The target is a PqqD family protein from Streptosporangium.

Target sequence: MDHESAEAVPVPRLDVRVRNVGGTLTVAWGESVFELSETAGFLWKRVDGRRSLRELAGLLAGEYAVDPETALRDTLETMTALADGGLVRLR

Starting nanobody, numbered sequentially rather than by an antibody scheme: QVQLVESGGGLVQAEGSLRLSCLVSGDLFSKATLGWYRQAPGKQREFVARISPYAPPEYADSVRGRFTISKDNSKKTLYLQMGSLQPEDTAVYYCRLLKAFIYWGQGTQVTVSS

The two are predicted to dock like this:
């Protein structure tokens, strides 16, 4: 359920390397390299192992002036992508 | 994961036309912002056109009126119809998918002879 996923708390991986190249965040883990979108970079910087996906979505909605449902959906999709890429784990 | 494969490039005479295609694997096609970028020798990669789920297509000033971006969700294919081609349009053209991550194709060469 979307609500159950929204209460998950992303925790950053310790072995992730972050570079800012021309204003775009590039995140590396092992031999994998990921170029983050602007909104993914915004969320990435705010993953602290304490904020839930719902809380992160609230920050996204405030920063980009989008409705809460859209912000939550985008946050869930982004965190799922980051987790699939091994950049965070969801607790 | 997501892969983008461009095709349709080639050699064309000035004032000619080409249609580029970009086949996208994965589930993100209908929900992502999709675009075309190009890079001429010795220049930085530049924006050409994009299409998003939420807004009308956007074009660089240099191609407005000559190029048309479109997509076919059932085929997961992004298109760039290029008309009135000029030598300065010569470049490698890249397909781009934007969601959480930015994904690039490997590019297709377009060469416009005078």
């Amino acid at each position: 359920m979307d609500h159950e996923s929204a209460e998950a708390v992303p925790v950053p991986r310790l072995d992730v390397r972050v570079r800012n190249v021309g204003g775009t965040l590039t995140v590396a883990w092992g031999e994998s390299v990921f170029e983050l979108s602007e909104t993914a970079g915004f969320l990435w910087k705010r993953v602290d192992g304490r904020r839930s996906l719902r809380e992160l979505a609230g920050l996204l909605a405030g920063e980009y002036a989008v409705d809460p449902e859209t912000a939550l959906r985008d946050t869930l999709e982004t965190m799922t992508a980051l987790a699939d890429g091994g950049l965070v784990r969801l607790r | 994961q997501v892969q983008l494969v461009e095709s349709g490039g080639g050699l064309v005479q000035a004032e000619g036309s080409l249609r580029l295609s970009c086949l996208v694997s994965g589930d993100l096609f209908s929900k992502a912002t999709l675009g075309w970028y190009r890079q001429a020798p010795g220049k930085q990669r530049e924006f050409v056109a994009r299409i998003s789920p939420y807004a009308p297509p956007e074009y660089a000033d240099s191609v407005r009126g000559r190029f048309t971006i479109s997509k076919d969700n059932s085929k997961k294919t992004l298109y760039l119809q290029m008309g009135s081609l000029q030598p300065e349009d010569t470049a490698v053209y890249y397909c781009r998918l934007l969601k959480a991550f930015i994904y690039w194709g490997q590019g297709t060469q377009v060469t416009v002879s005078s």

All structures and outcomes here are a model's predictions, plausible but unverified by measurement.

## Trial 1: position 102

Q: The binder's Ile102, in the CDR3 loop, forms a backbone hydrogen bond with target Glu35 and lies against Glu35, Leu36 and Ser37. Is arginine in its place likely to make the binder stickier?

A: No, it is predicted to be less sticky. The model finds no reliable placement for the variant. A long, charged side chain may fit this target strand less well than compact isoleucine.

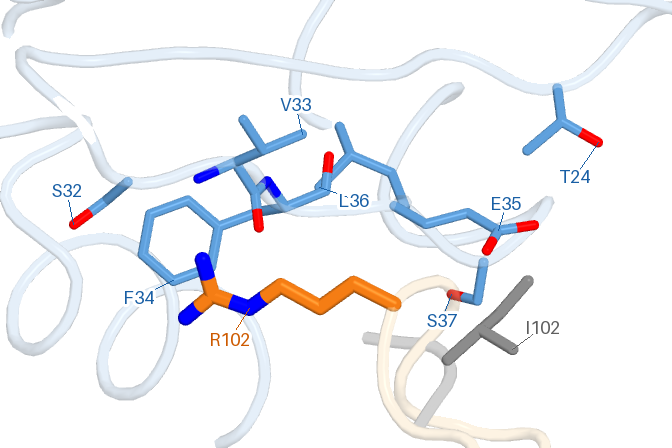
Arginine in place of Ile102, overlaid on the earlier pose near target Glu35, Leu36 and Ser37, with the old side chain gray, the new orange and target residues blue. Here and below, any dashes link polar atoms that lie close in one sampled model; the discussion ignores those that don't recur across predictions.

## Trial 2: positions 98 and 101

Q: In CDR3, Leu98 touches target Ser37, while Phe101 rests on the target's Phe34, Leu36, Ala81, Leu82 and Leu87. Are isoleucine in place of Leu98 and leucine in place of Phe101 expected to improve, impair or maintain binding?

A: They are expected to impair it, and the binding position becomes uncertain. Leucine may cover that hydrophobic patch less fully, but this pair alone cannot assign blame.

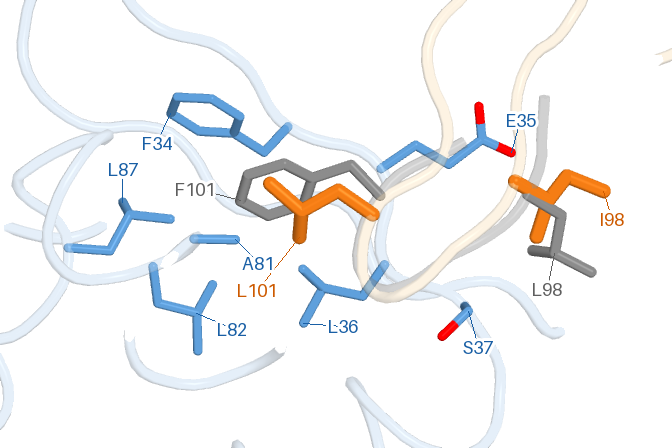
Isoleucine in place of Leu98 and leucine in place of Phe101, near target Phe34, Leu36 and Ser37.

## Trial 3: positions 101 and 102

Q: Phe101 covers the target's hydrophobic patch and Ile102 follows its strand. Which way does predicted affinity move with valine in place of both?

A: Downward, the model predicts, with no dependable pose. Both side chains shrink and probably bury less surface, though either could be responsible.

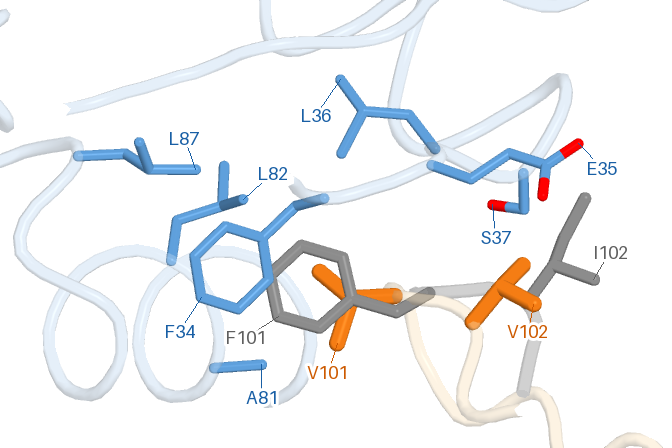
Valine in place of Phe101 and Ile102, near target Phe34, Glu35 and Leu36.

## Trial 4: positions 31 and 98

Q: Lys31, in CDR1, has no steady target contact, and Leu98 touches target Ser37. Are serine in place of Lys31 and phenylalanine in place of Leu98 likely to make the binder stickier?

A: No, it is modelled as less sticky, and its placement is doubtful. A ring may be too bulky at 98, although losing the lysine could also matter.

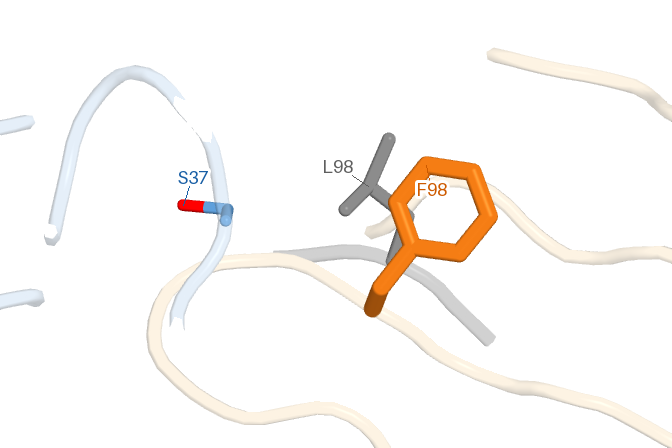
Phenylalanine in place of Leu98, beside target Ser37.

## Trial 5: position 98

Q: Leu98 leans on target Ser37. Is isoleucine in its place, on its own, predicted to improve, impair or maintain binding?

A: It is predicted to improve binding, and Ile98 joins the working design. It only grazes Ser37, so contacts do not explain the gain. The result does point to leucine at 101 as the liability in trial 2.

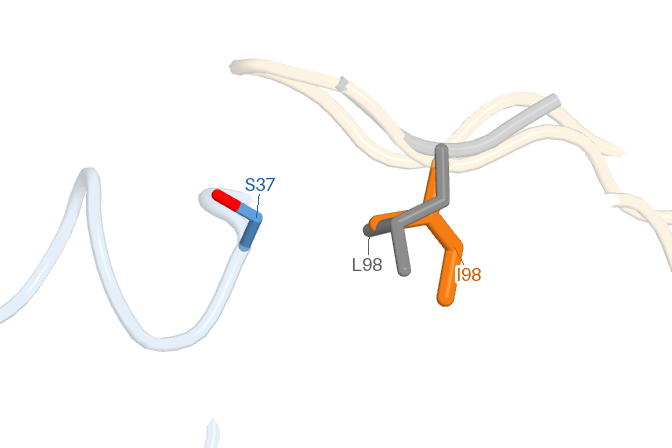
Isoleucine in place of Leu98, beside target Ser37.

## Trial 6: position 101

Q: Phe101 bridges the target's strand at Phe34 and its helix at Ala81 and Leu82. Where does computed affinity go with proline in its place?

A: Sharply downward in the prediction, with no trustworthy pose. Proline removes the aromatic ring and constrains the backbone, probably leaving the patch uncovered.

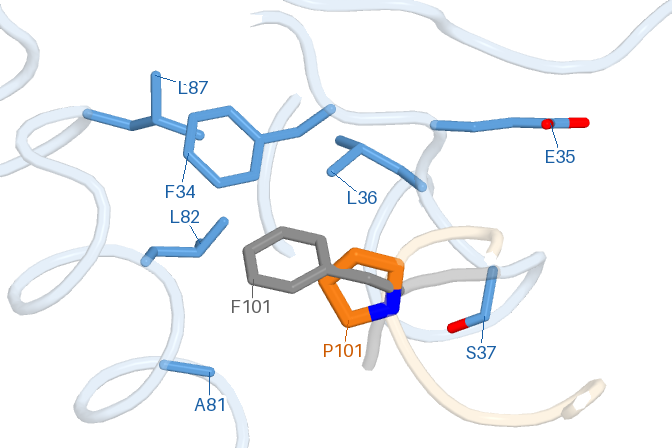
Proline in place of Phe101, overlaid on the earlier pose near target Phe34, Leu36 and Leu82.

## Trial 7: positions 100 and 102

Q: Ala100, in CDR3, hydrogen-bonds through its backbone to target Ser37 and touches Thr78; Ile102 runs along target Glu35 to Ser37. Are arginine in place of Ala100 and threonine in place of Ile102 likely to make the binder stickier?

A: No, it is expected to be far less sticky, and the model cannot place it confidently. Arginine's charge may be hard to bury and threonine offers less hydrophobic surface, but their effects cannot be separated.

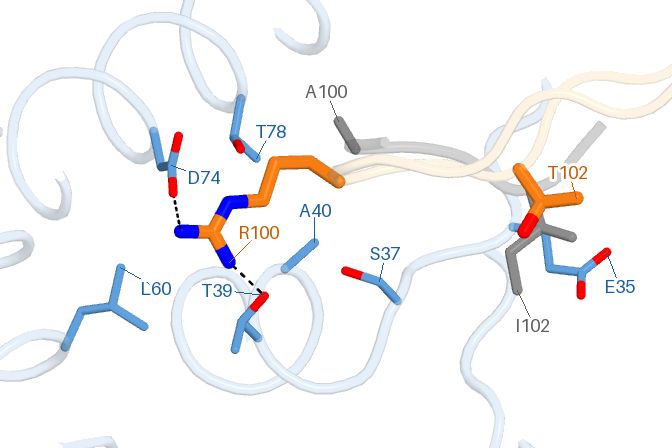
Arginine in place of Ala100 and threonine in place of Ile102, near target Glu35, Ser37 and Thr78.

## Trial 8: position 102

Q: Ile102 still lies along target Glu35, Leu36 and Ser37. With Ile98 now present, is arginine in place of Ile102 expected to improve, impair or maintain binding?

A: It is expected to impair binding severely, again leaving the pose unresolved. Any attraction to Glu35 apparently cannot replace isoleucine's fit.

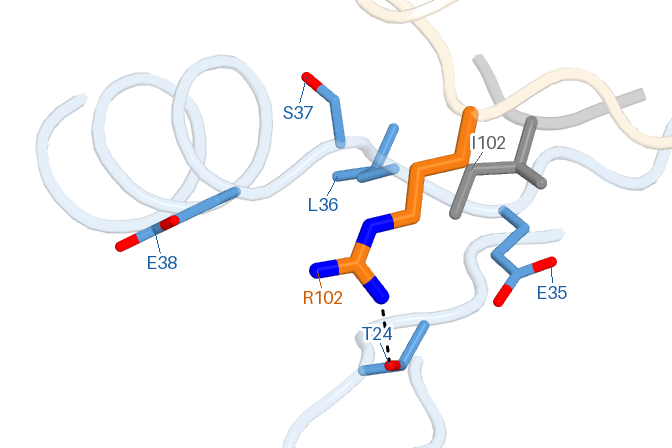
Arginine in place of Ile102, near target Glu35, Leu36 and Ser37.

## Trial 9: position 100

Q: Ala100 touches target Thr78 and makes two backbone hydrogen bonds to Ser37. Which way does modelled affinity move with proline in its place?

A: Steeply downward, by prediction, with no convincing pose. Proline lacks a backbone amide hydrogen and restricts the loop's shape, so it probably disrupts the pairing with Ser37.

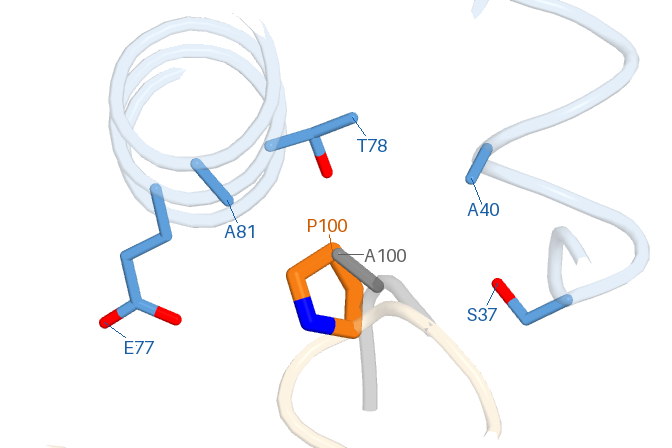
Proline in place of Ala100, near target Ser37 and Thr78.

## Trial 10: position 100

Q: Ala100 offers target Thr78 just a methyl group, while its backbone holds Ser37. Is methionine in its place likely to make the binder stickier?

A: Yes, it is predicted to be stickier, and Met100 is carried forward. It keeps both hydrogen bonds and reaches target Thr39, Ala40 and Asp74. The binder's Ile98 settles against Ser37, and Phe101 gains Thr78 while losing Leu87. The flexible, uncharged side chain probably fills space between the target's helices.

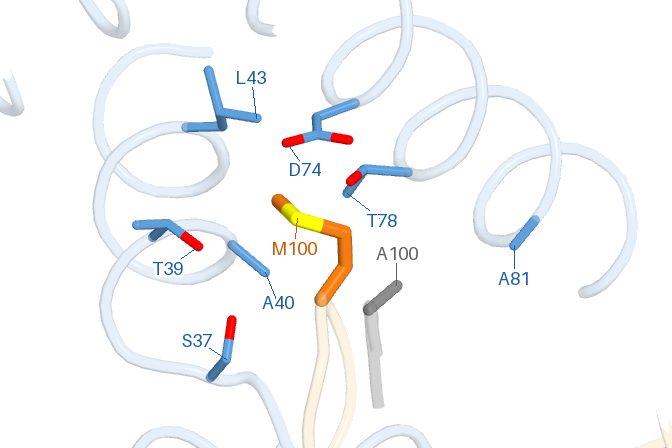
Methionine in place of Ala100, near target Thr39, Ala40 and Asp74.

## Trial 11: position 100

Q: Met100 rests against target Thr39, Ala40 and Asp74. Is serine in its place predicted to improve, impair or maintain binding?

A: It is predicted to impair binding. Serine keeps the backbone bonds to Ser37 and hydrogen-bonds to target Thr78, but gives up methionine's packing. The binder's Lys99 also loses a salt bridge to Asp74, and Phe101 loses Thr78. One added hydrogen bond seems too little compensation.

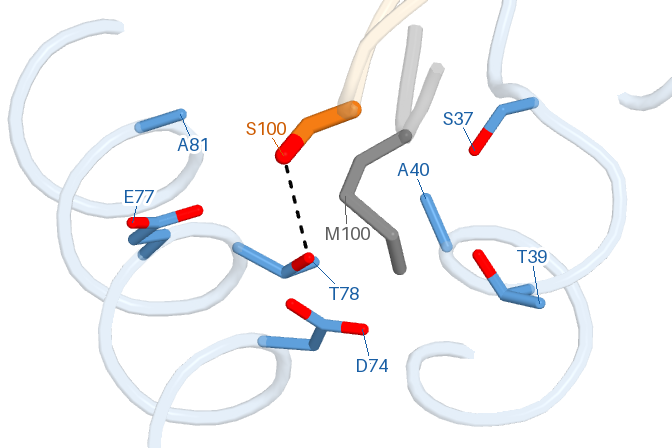
Serine in place of Met100, near target Ser37, Ala40 and Thr78.

## Trial 12: positions 101 and 102

Q: Phe101 now contacts target Phe34, Leu36, Thr78, Ala81 and Leu82, and Ile102 adjoins target Glu35. Where does predicted affinity go with histidine in place of Phe101 and aspartate in place of Ile102?

A: Far downward, the model expects, with no settled pose. Histidine is polar for this patch, and aspartate may repel Glu35; either or both could be the cause.

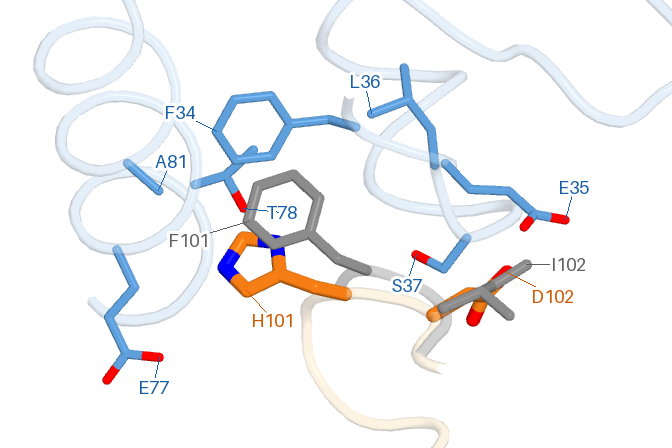
Histidine in place of Phe101 and aspartate in place of Ile102, overlaid on the earlier pose near target Phe34, Glu35 and Leu36.

## Trial 13: position 101

Q: Phe101 sets its ring among target Phe34, Leu36 and Leu82. Is glycine in its place likely to make the binder stickier?

A: No, it is modelled as much less sticky, and no reliable pose emerges. Glycine offers the patch no side chain and may also loosen the loop.

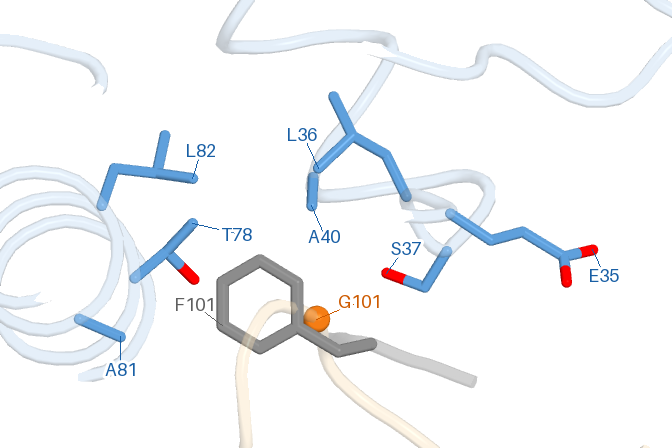
Glycine in place of Phe101, near target Leu36, Ala81 and Leu82.

## Trial 14: positions 30 and 99

Q: Ser30, in CDR1, makes no lasting target contact. Lys99, in CDR3, forms salt bridges with target Asp74 and Glu77 and a backbone hydrogen bond to Ser37. Are aspartate in place of Ser30 and arginine in place of Lys99 expected to improve, impair or maintain binding?

A: They are expected to improve it, and both enter the working design. Arg99 keeps the same partners, Asp30 has no steady contact, and Met100 gains target Glu77. Arginine's broad charged group may suit the two acids better, but neither change is tested alone.

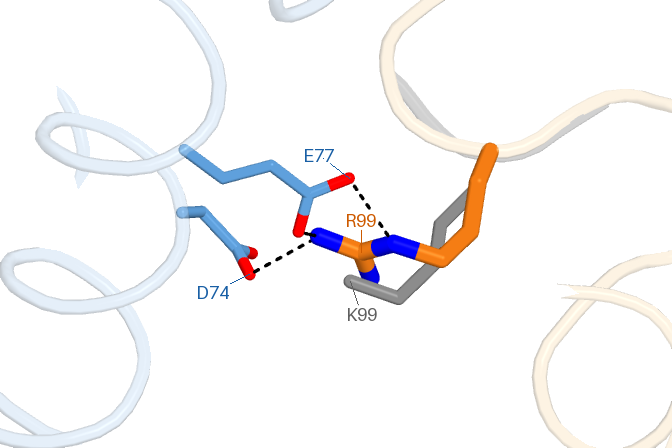
Arginine in place of Lys99, beside target Asp74 and Glu77.

## Trial 15: position 101

Q: Phe101 still covers the patch around target Phe34, Leu36 and Leu82. Which way does computed affinity move with glutamate in its place?

A: Strongly downward in the prediction, with the placement in doubt. Burying a negative charge among nonpolar side chains is probably costly.

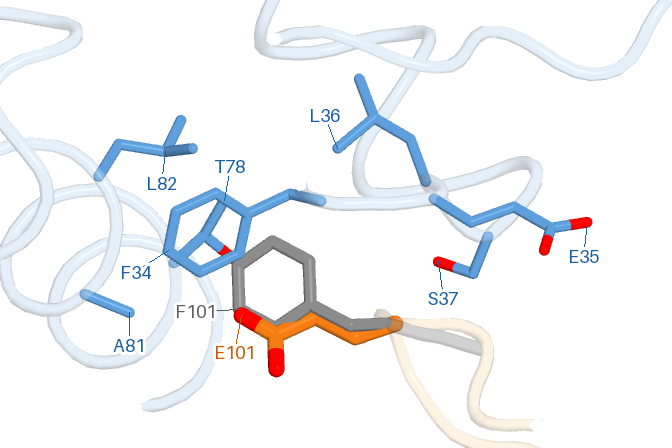
Glutamate in place of Phe101, overlaid on the earlier pose near target Phe34, Leu36 and Leu82.

## Trial 16: position 98

Q: Ile98 contacts only target Ser37. Is lysine in its place likely to make the binder stickier?

A: Yes, it is expected to be stickier, and Lys98 is kept. It also touches Ser37 and forms no salt bridge, so contacts leave the gain unexplained. Positive charge may simply suit this acidic face of the target.

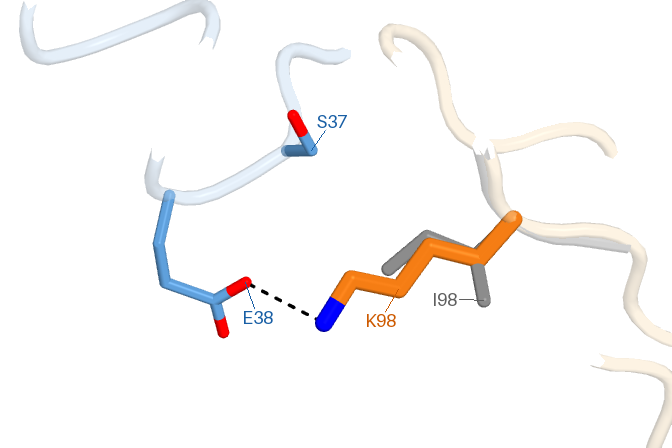
Lysine in place of Ile98, near target Ser37 and Glu38.

## Trial 17: position 101

Q: Phe101 touches target Phe34, Leu36, Thr78, Ala81 and Leu82. Is leucine in its place predicted to improve, impair or maintain binding?

A: It is predicted to roughly maintain binding, and the working design keeps Phe101. Leucine holds Phe34 and Leu36 but loses the helix contacts, and Arg99 loses its backbone bond to target Ser37. Perhaps the changes adopted since trial 2 make the smaller hydrophobic side chain tolerable.

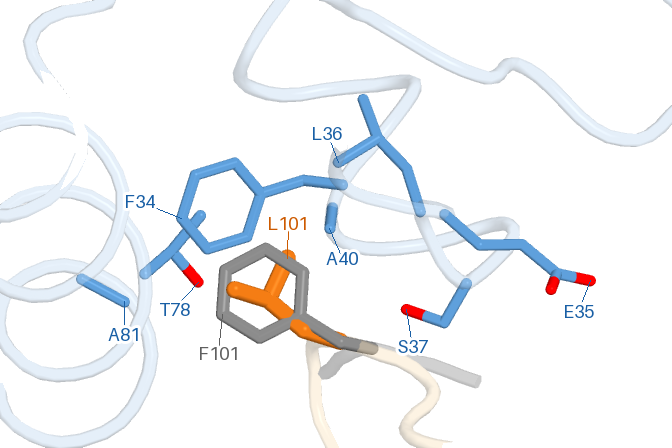
Leucine in place of Phe101, near target Phe34, Leu36 and Ala81.

## What the target wants

The best design comes from trial 16 and carries Asp30, Lys98, Arg99 and Met100. It is predicted to bind far better than the start, with a confidently modelled interface.

Final sequence: QVQLVESGGGLVQAEGSLRLSCLVSGDLFDKATLGWYRQAPGKQREFVARISPYAPPEYADSVRGRFTISKDNSKKTLYLQMGSLQPEDTAVYYCRLKRMFIYWGQGTQVTVSS

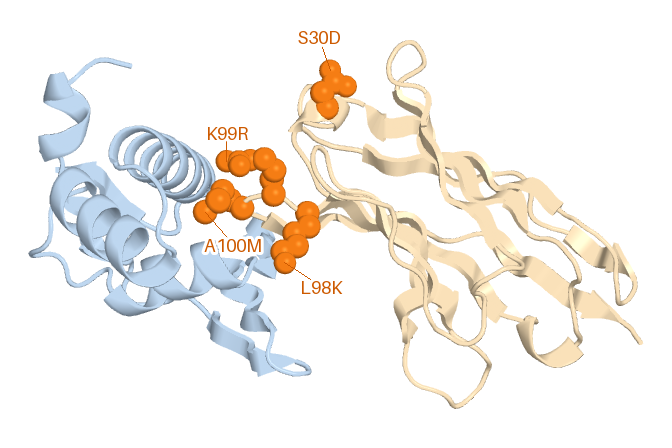
The final complex, with the target pale blue, the binder pale orange and the changed side chains as orange spheres.

The predictions favor a CDR3 whose backbone pairs with target Glu35 and Ser37, with a further hydrogen bond to Glu35 from the binder's framework Trp104, which is never varied. On the binder, they favor lysine at 98, a positive side chain at 99 facing target Asp74 and Glu77, and long, uncharged methionine at 100. Position 101 needs a sizeable hydrophobic side chain for the patch around target Phe34 and Leu36: phenylalanine, or leucine once the other changes are present. Isoleucine remains the choice at 102.

They disfavor proline at 100 or 101, serine in place of Met100, glycine or glutamate at 101, and arginine at 102. Smaller or more polar replacements for Ile102 also look unpromising, though these appear only alongside other changes.